# Substitutions in a minibinder against bacterial endonuclease IV

The starting design is a 78-residue minibinder modelled against a stretch of endonuclease IV, a bacterial DNA repair enzyme.

Target sequence: MLLGSHVSMSGKKMLEGSAIEAHEYGETTFMIYTGAPQNTRRKSIEDLNITKGHEVMEKYGLSNIVVHAPYIINIANTTKPETFNLGVDFLQQEIERTQAIGAKDIVLHPGAHVGAGVDAGINKIIEGLNEVLTNDNNVRIALETMAGKGTEIGSLV

Starting design: MKLYRVKFFDENDKVVFDEIVDEDKVESIFLVPSPDVPEGYALVEIAPKSEEKRVIIPDGKIVPVKDVRKVRKEKIEL

Folding the sequences together gives this model.
């Protein structure tokens, strides 16, 4: 069982700094944003310092990196197709960064309103997830909700 | 079945999370900031072992933590 928290990924060290911070906390895993959570601007994959990050992880026995998508992404938007399409496009790019980092999990706040039994927003989220979860990748999406006990959505993709 | 007692402590060594967890059913536990929780609180996300699914919904517990980076975590074998 892995214990972790959200660590910084910034400056020139990027993933190397993230792994060092997680080790300093005595953690065995960690979660990151791939850039600032307030926007969708991201460094190229070659600037994420992945090789040095992995060297630190191997040295200290860290594993199972989790990527958190920026919380400004909204794939539950049923009224503005442009906002939905931008969210899907960003998630496709975030999947590429997640795979390059060697992570398999992306945490997503799905949008303005998410919860069990909530109507049109859920259908839009399912539409967006079906667009980004393809046979070309093996990424898993964790839907971050406050609505209590987690459930599996086994009918998706 | 492999049981652990998992405790999280704030910067004042006050217990803010105390749960018995079955390692055969739980892959990871994360303490994270969340825009969905009130100020002065954080989210504990409990991820199940579910390698065959493309989408999961982790269990969530809200804990009173002002600064996520000052929380200590402890796993105790039972």
């Amino acid at each position: 069982m892995l214990l972790g928290s959200h660590v910084s990924m910034s400056g020139k060290k990027m993933l190397e700094g993230s792994a060092i911070e997680a080790h300093e906390y005595g953690e065995t895993t960690f979660m990151i944003y791939t850039g600032a959570p307030q926007n969708t601007r991201r460094k190229s994959i070659e600037d994420l310092n992945i090789t040095k990050g992995h060297e630190v992880m191997e040295k200290y026995g860290l594993s199972n990196i989790v990527v958190h998508a920026p919380y400004i992404i909204n794939i539950a938007n049923t009224t503005k197709p442009e906002t939905f399409n931008l969210g899907v496009d960003f998630l496709q790019q975030e999947i590429e960064r997640t795979q390059a980092i060697g992570a398999k999990d992306i945490v997503l706040h799905p949008g303005a309103h998410v919860g069990a039994g909530v109507d049109a927003g859920i259908n839009k989220i399912i539409e967006g997830l079906n667009e980004v979860l393809t046979n070309d990748n093996n990424v898993r999406i964790a839907l971050e909700t406050m609505a209590g006990k987690g459930t599996e959505i086994g009918s998706l993709v | 079945m492999k049981l652990y007692r998992v405790k999280f402590f704030d910067e004042n060594d006050k217990v803010v999370f105390d749960e018995i967890v079955d390692e055969d059913k739980v892959e990871s536990i994360f303490l994270v900031p969340s825009p969905d929780v009130p100020e002065g609180y954080a989210l504990v996300e409990i991820a199940p072992k579910s390698e065959e699914k493309r989408v999961i919904i982790p269990d969530g517990k809200i804990v009173p933590v002002k600064d996520v980076r000052k929380v200590r975590k402890e796993k105790i074998e039972l």

All structures here are computed, so every effect on binding is a prediction rather than a measurement.

The binder pairs its backbone with two target strands: Glu27, Ile29 and Leu31 run along target Leu2 to Gly4, while Arg54 and Ile56 run along target Ile141 to Leu143. Binder Phe30 lies against target Met31 and Val66, and several binder side chains surround target Met1.

## The strand pairings and their flanks

I62L+K73Y changes Ile62, which grazes target Met146, and Lys73, which touches target Leu3 and forms a salt bridge with target Glu27. The predicted change in binding is a decrease. Leu62 has no lasting contact, while Tyr73 keeps target Leu3 and hydrogen-bonds to the backbone of target Gly26. Lysine's combination of a nonpolar stem and a charged tip may suit this spot better.

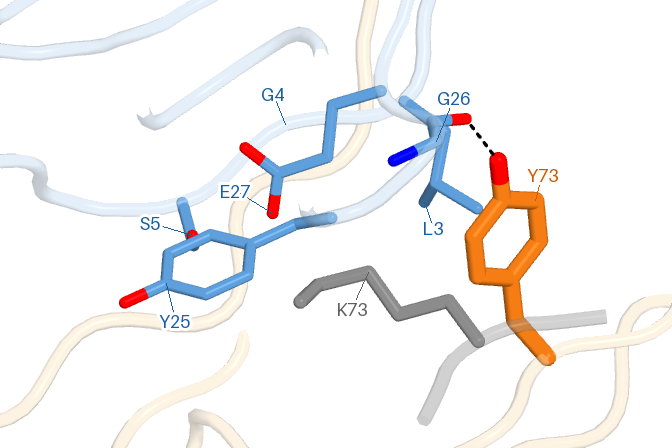
K73Y near target Leu3, Gly26 and Glu27, with the old side chain gray, the new one orange and target residues blue. In every panel, a dashed line is a polar contact in that particular model; the text follows the consensus of the predictions, so the two can differ.

V26R+I57H replaces Val26, which rests against target Met1, and Ile57, which meets target Gly150 and Thr151. This mutant is probably a far weaker binder than the best design so far. It has no reliable placement on the target. Both substitutions put polar groups where nonpolar ones sat, and either could be responsible.

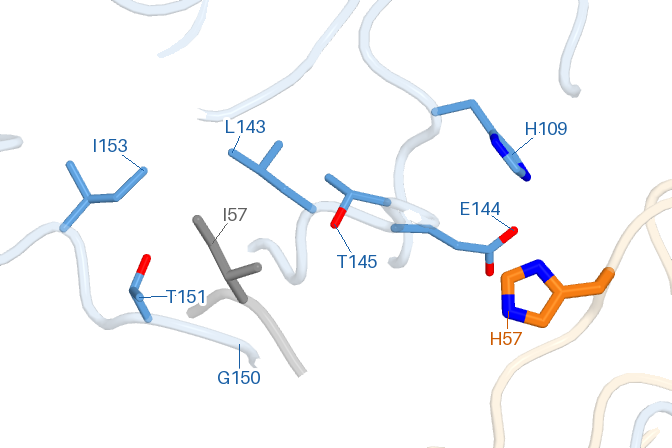
I57H laid onto the earlier pose, near target Leu143, Gly150 and Thr151.

F30L+V32S+D36P alters Phe30 and Val32, both against target Met31, and Asp36, which hydrogen-bonds to target His109. The computed outcome is strongly negative for binding. The complex is too uncertain to read. Serine offers less nonpolar surface and proline cannot make aspartate's side-chain hydrogen bond, but the effects cannot be separated.

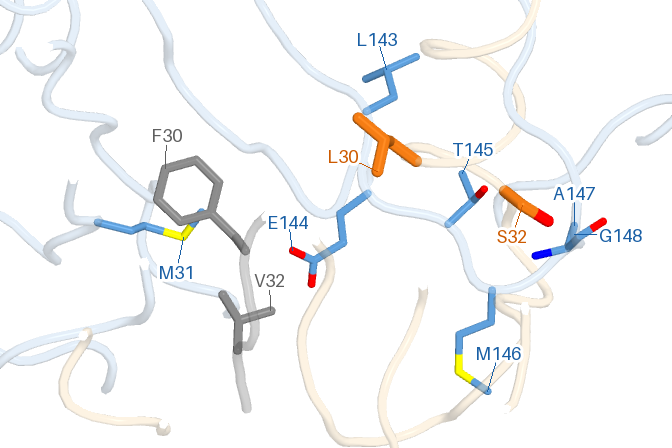
F30L+V32S laid onto the earlier pose, with target Met31, Glu144 and Met146.

E23L+E27W+R69P removes three charges: Glu23 hydrogen-bonds to the backbone of target Met1, Glu27 pairs with target Arg140, and Arg69 pairs with target Glu21. Predicted binding falls sharply. No dependable binding mode emerges, perhaps because several polar contacts go at once or because proline strains the binder's loop.

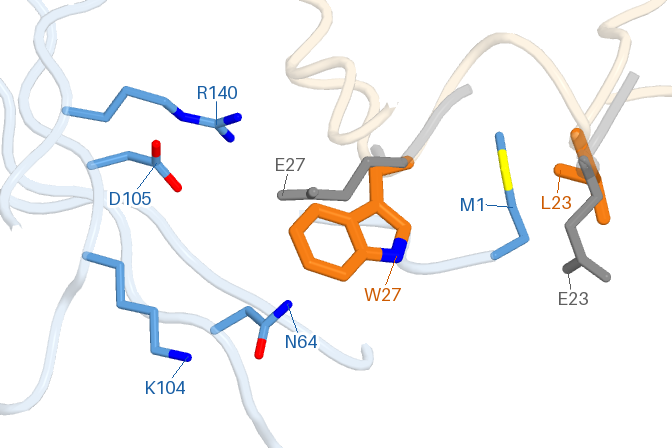
E23L+E27W near target Met1, Asp105 and Arg140.

E45K+I57A+D59Y changes Glu45, close to the like-charged target Glu144, Ile57, on target Gly150 and Thr151, and Asp59, which brushes target Gly148. The mutant is expected to bind more weakly. Lys45 forms no salt bridge, Ala57 only skims target Leu143, and Tyr59 finds no partner. Binder Leu43 also leaves target Glu144, so thinner packing is a plausible cause.

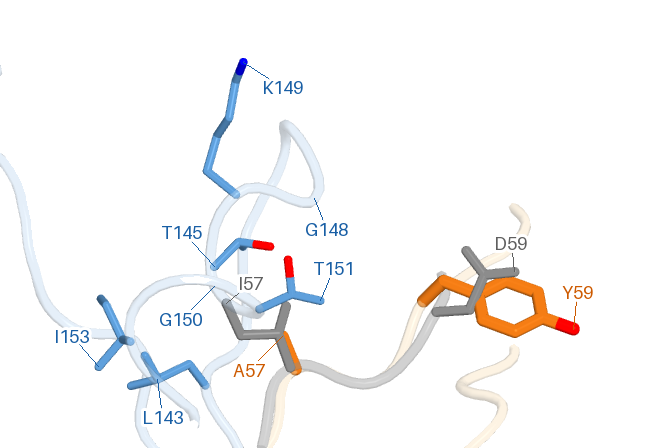
I57A+D59Y near target Gly148, Gly150 and Thr151.

E27F+I56E touches both strand pairings. Glu27 bonds to the backbone of target Leu2, and Ile56 covers target Arg140 and Ala142. Computed against the best design so far, the result is much worse for binding. The model cannot place this mutant with confidence. A carboxylate may be costly to bury where isoleucine sat, although Phe27 could also contribute.

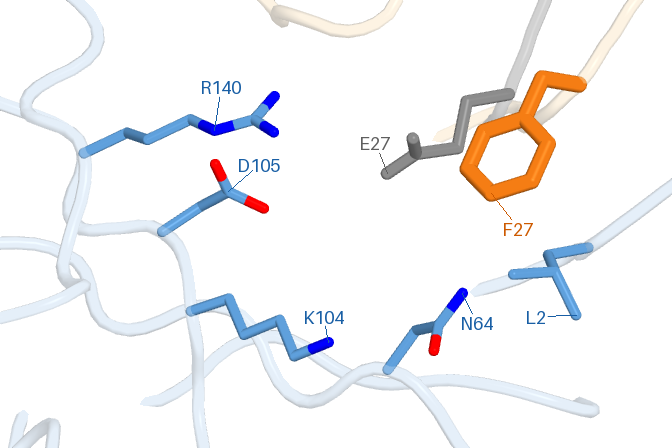
E27F near target Leu2, Asp105 and Arg140.

V55P+K73I replaces Val55, against target Leu143 and Leu156, and Lys73, the partner of target Glu27. Predicted binding decreases. Pro55 reaches target Leu129 and Leu133, but neighbouring binder Arg54 loses its hold on target Leu133 and Thr134, and Ile73 makes only glancing contacts. A distorted loop or the missing lysine could explain the decline.

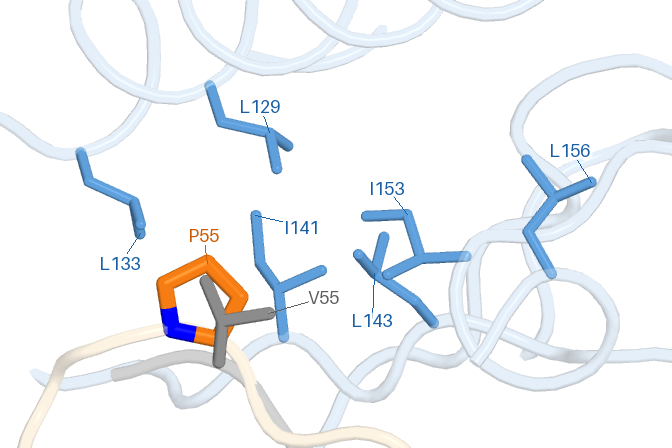
V55P among target Leu129, Leu133, Leu143 and Leu156.

## The face of the target's sheet

F30L+E45L changes Phe30, spread across target Gly4, Phe30, Met31 and Val66, and Glu45, beside target Glu144. The mutant is probably a far stronger binder, and it becomes the best design so far. Leu30 keeps target Gly4, Phe30 and Val66, and Leu45 meets target Val107. Relief of charge repulsion and a better nonpolar fit may both help. This also suggests that F30L alone does not account for the earlier result with V32S and D36P.

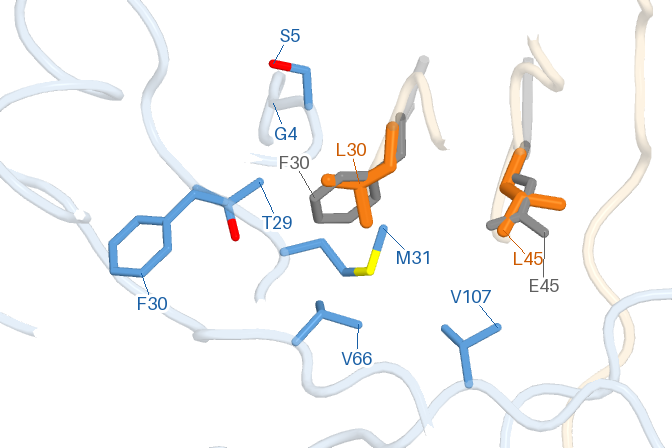
F30L+E45L against target Gly4, Phe30, Val66 and Val107.

L43A+R54Q+I57F alters Leu43, on target Glu144 and Met146, Arg54, which bonds to the target loop from Thr134 to Val139, and Ile57, on target Leu143 and Gly150. The computed outcome is heavily unfavorable for binding. With no trustworthy pose the cause is open, though alanine could leave a gap and phenylalanine could crowd its site.

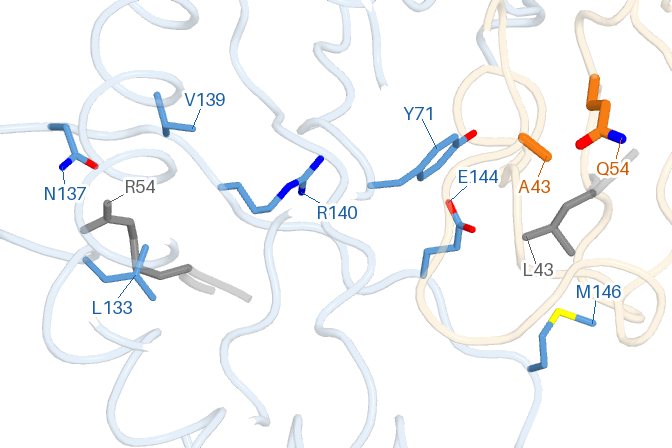
L43A+R54Q laid onto the earlier pose, near target Leu133, Asn137, Glu144 and Met146.

D59S+G60I changes two residues with no lasting target contact. Predicted binding increases, and both substitutions are carried forward. Ser59 still has no partner, but Ile60 lies against target Glu144 and Thr145. The added surface seems to outweigh binder Ser34's lost hydrogen bond to target Glu144, although removing the charge of Asp59 may also help.

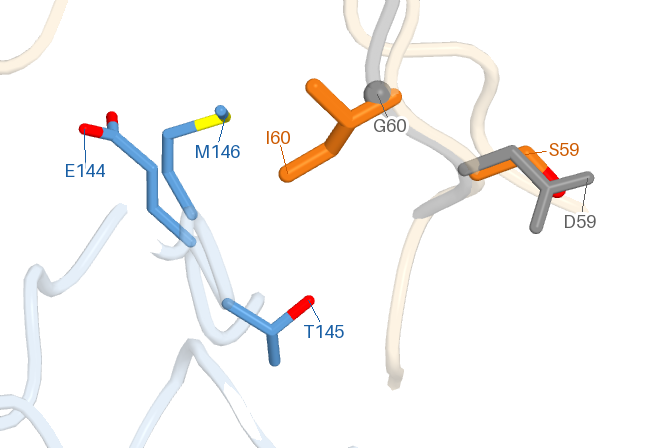
D59S+G60I beside target Glu144, Thr145 and Met146.

A47F+K75E likewise replaces two residues that stay clear of the target. The mutant probably binds about as well as the best design so far, and is not kept. Phe47 reaches target Asp105 and Ala142, while Glu75 touches nothing consistently. Either the ring adds little here or the charge reversal offsets it.

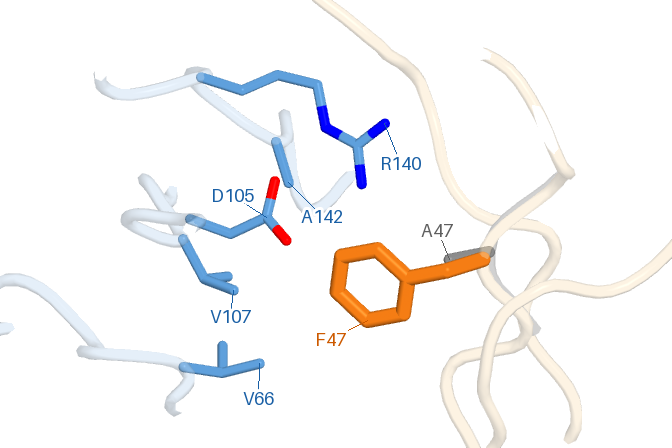
A47F near target Val66, Asp105 and Ala142.

L30A+P58A trims Leu30, on target Gly4, Phe30 and Val66, and Pro58, on target Ala142. The computed effect on binding is a large loss. The mutant finds no convincing position, plausibly because alanine underfills the central patch or leaves the chain at position 58 too flexible.

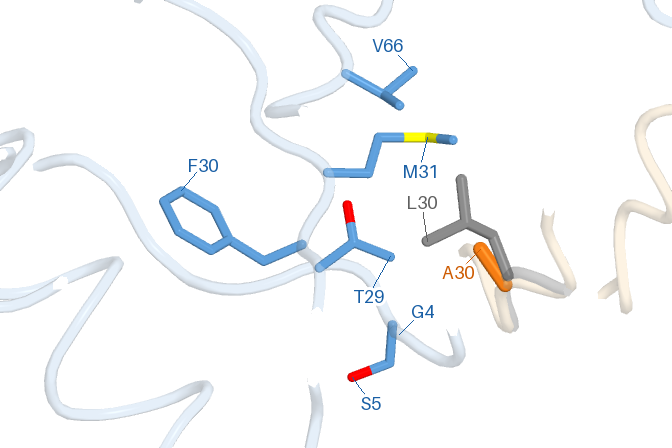
L30A facing target Gly4, Phe30 and Val66.

P58V+K73R changes Pro58, on target Ala142, and Lys73, which now touches target Leu3 and bonds to the backbone of target Met1. Predicted binding drops. Val58 gains a backbone hydrogen bond to target Leu143, and Arg73 pairs with target Glu27. However, binder Val6, Leu43 and Leu45 all lose packing, suggesting that the new bonds come with a poorer overall fit.

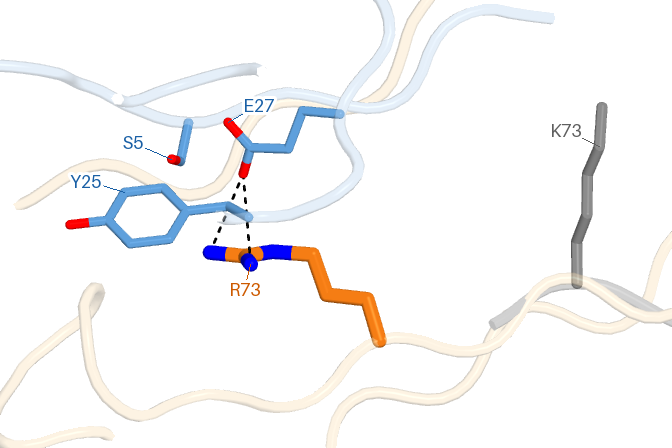
K73R near target Tyr25 and Glu27, with the old binder laid onto the new pose.

V32L+L43I+I57L exchanges similar side chains: Val32 touches target Met31, Leu43 touches target Glu144, and Ile57 skims target Leu143. Binding is expected to be about the same, so the best design so far stands. Each new residue keeps that partner, which suggests these sites tolerate modest changes in aliphatic shape.

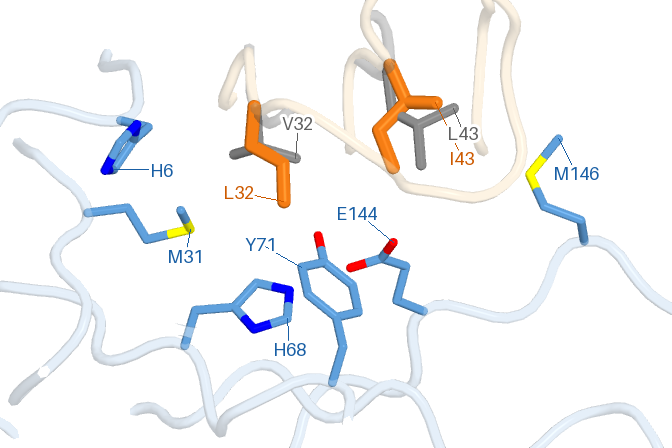
V32L+L43I near target Met31, Glu144 and Met146.

## Around target Arg140 and the strand edges

I56L+P58M+R69L replaces Ile56, on target Arg140 and Ala142, Pro58, on target Ala142, and Arg69, now against target Tyr25. The computed result is strongly negative for binding. All these contacts survive, and Met58 adds target Val107 and Leu143. Binder Leu45 and Val71 lose contacts elsewhere, but that hardly explains so large a decline.

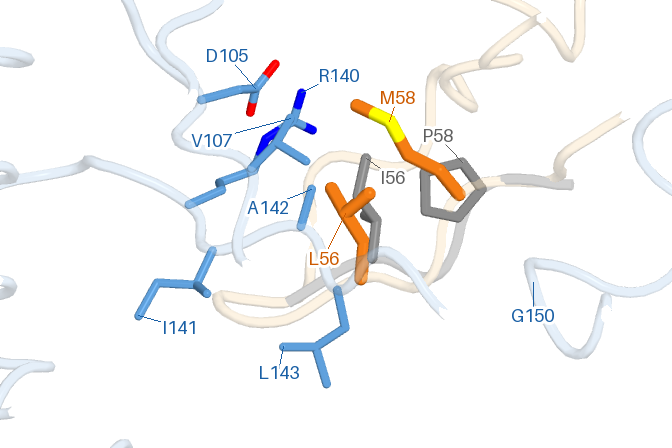
I56L+P58M near target Val107, Arg140, Ala142 and Leu143.

E27F+I56K changes Glu27, salt-bridged to target Arg140, and Ile56, over target Arg140 and Ala142. Predicted binding decreases. Both backbone pairings persist and Phe27 touches target Leu2 and Asn64, but Lys56 gives up target Ala142. Together with the Glu56 mutant, this hints that either charge is unsuitable here, though both mutants also carry Phe27.

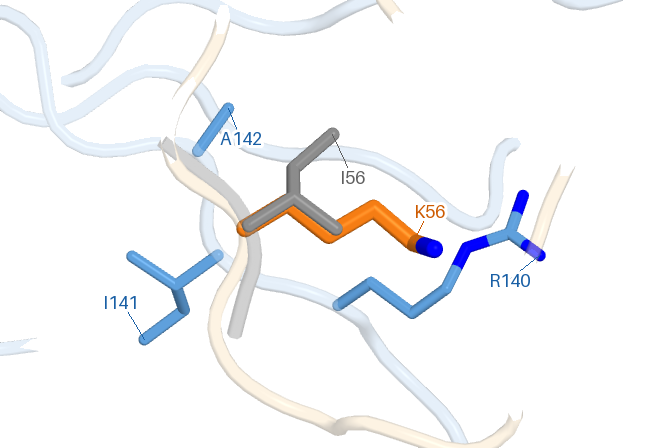
I56K beside target Arg140, Ile141 and Ala142.

A47F+R54F+V68I changes Ala47, which has no lasting contact, Arg54, bonded to the target loop around Asn137, and Val68, which brushes target Tyr25. The mutant is probably a stronger binder, and all three substitutions are kept. Phe47 covers target Val66, Asp105 and Ala142, while Ile68 only grazes target His6. Phe54 retains target Leu133 and the backbone bond to target Ile141. Arginine's side-chain hydrogen bonds go, as does binder Glu27's salt bridge, so nonpolar packing appears able to compensate. Since A47F gave no gain alongside K75E, it cannot take the credit alone.

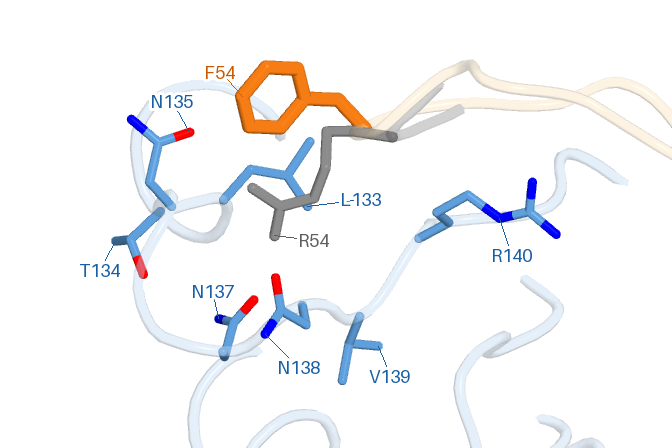
R54F near target Leu133, Thr134 and Asn137.

L31M+E52G replaces Leu31, backbone-bonded to target Gly4 and His6, and Glu52, which skims target Arg140. The computed outcome is flat for binding, and neither substitution is kept. Met31 makes the same backbone bonds and Gly52 has no contact, so these side chains probably contribute little.

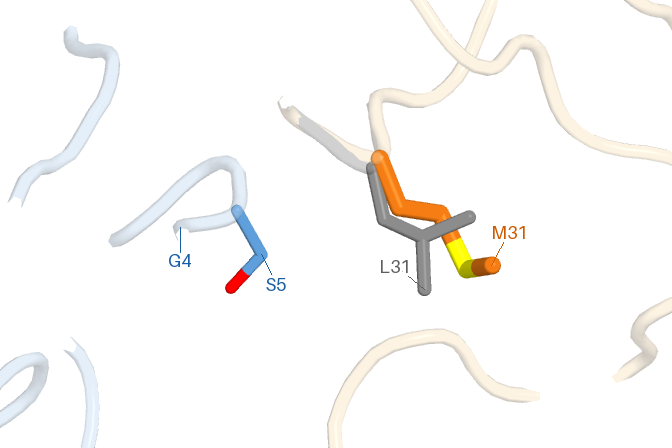
L31M beside target Gly4 and Ser5.

## What the target wants

The best design overall carries F30L+E45L+A47F+R54F+D59S+G60I+V68I. It is predicted to bind far better than the start, with a confidently modelled interface.

Final design: MKLYRVKFFDENDKVVFDEIVDEDKVESILLVPSPDVPEGYALVLIFPKSEEKFVIIPSIKIVPVKDIRKVRKEKIEL

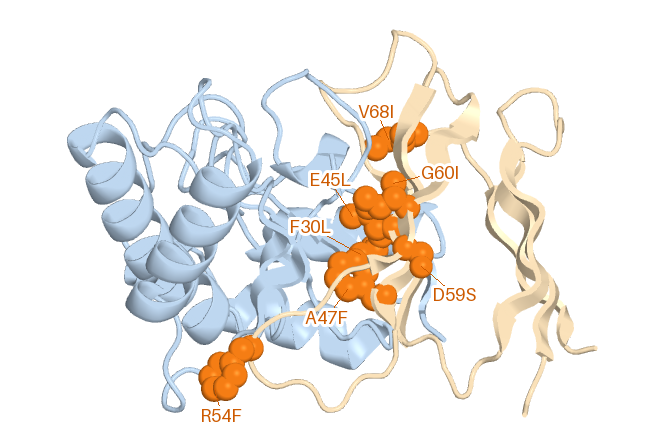
The final complex, with the target pale blue, the binder pale orange and side chains that differ from the start as orange spheres.

The predictions favor a binder that pairs its backbone with both target strands, through positions 27, 29 and 31 on one side and 54 and 56 on the other. Between them they favor nonpolar cover: Leu30 over target Met31 and Val66, Phe47 over target Val66 and Ala142, and Ile60 along target Glu144 to Met146. Phe54 suits target Leu133, and leucine at 45 avoids an acid beside target Glu144. Binder positions 32, 43 and 57 accept similar aliphatic residues.

The predictions also favor keeping binder Ile56, Pro58 and Lys73, and the contacts of Glu23 and Val26 with target Met1 and of Asp36 with target His109. They argue against alanine at 30, charges at 26 or 56, and prolines introduced into the contact loops. Every mutant combines substitutions, so these preferences remain inferences, and an added hydrogen bond or salt bridge is no guarantee of better predicted binding.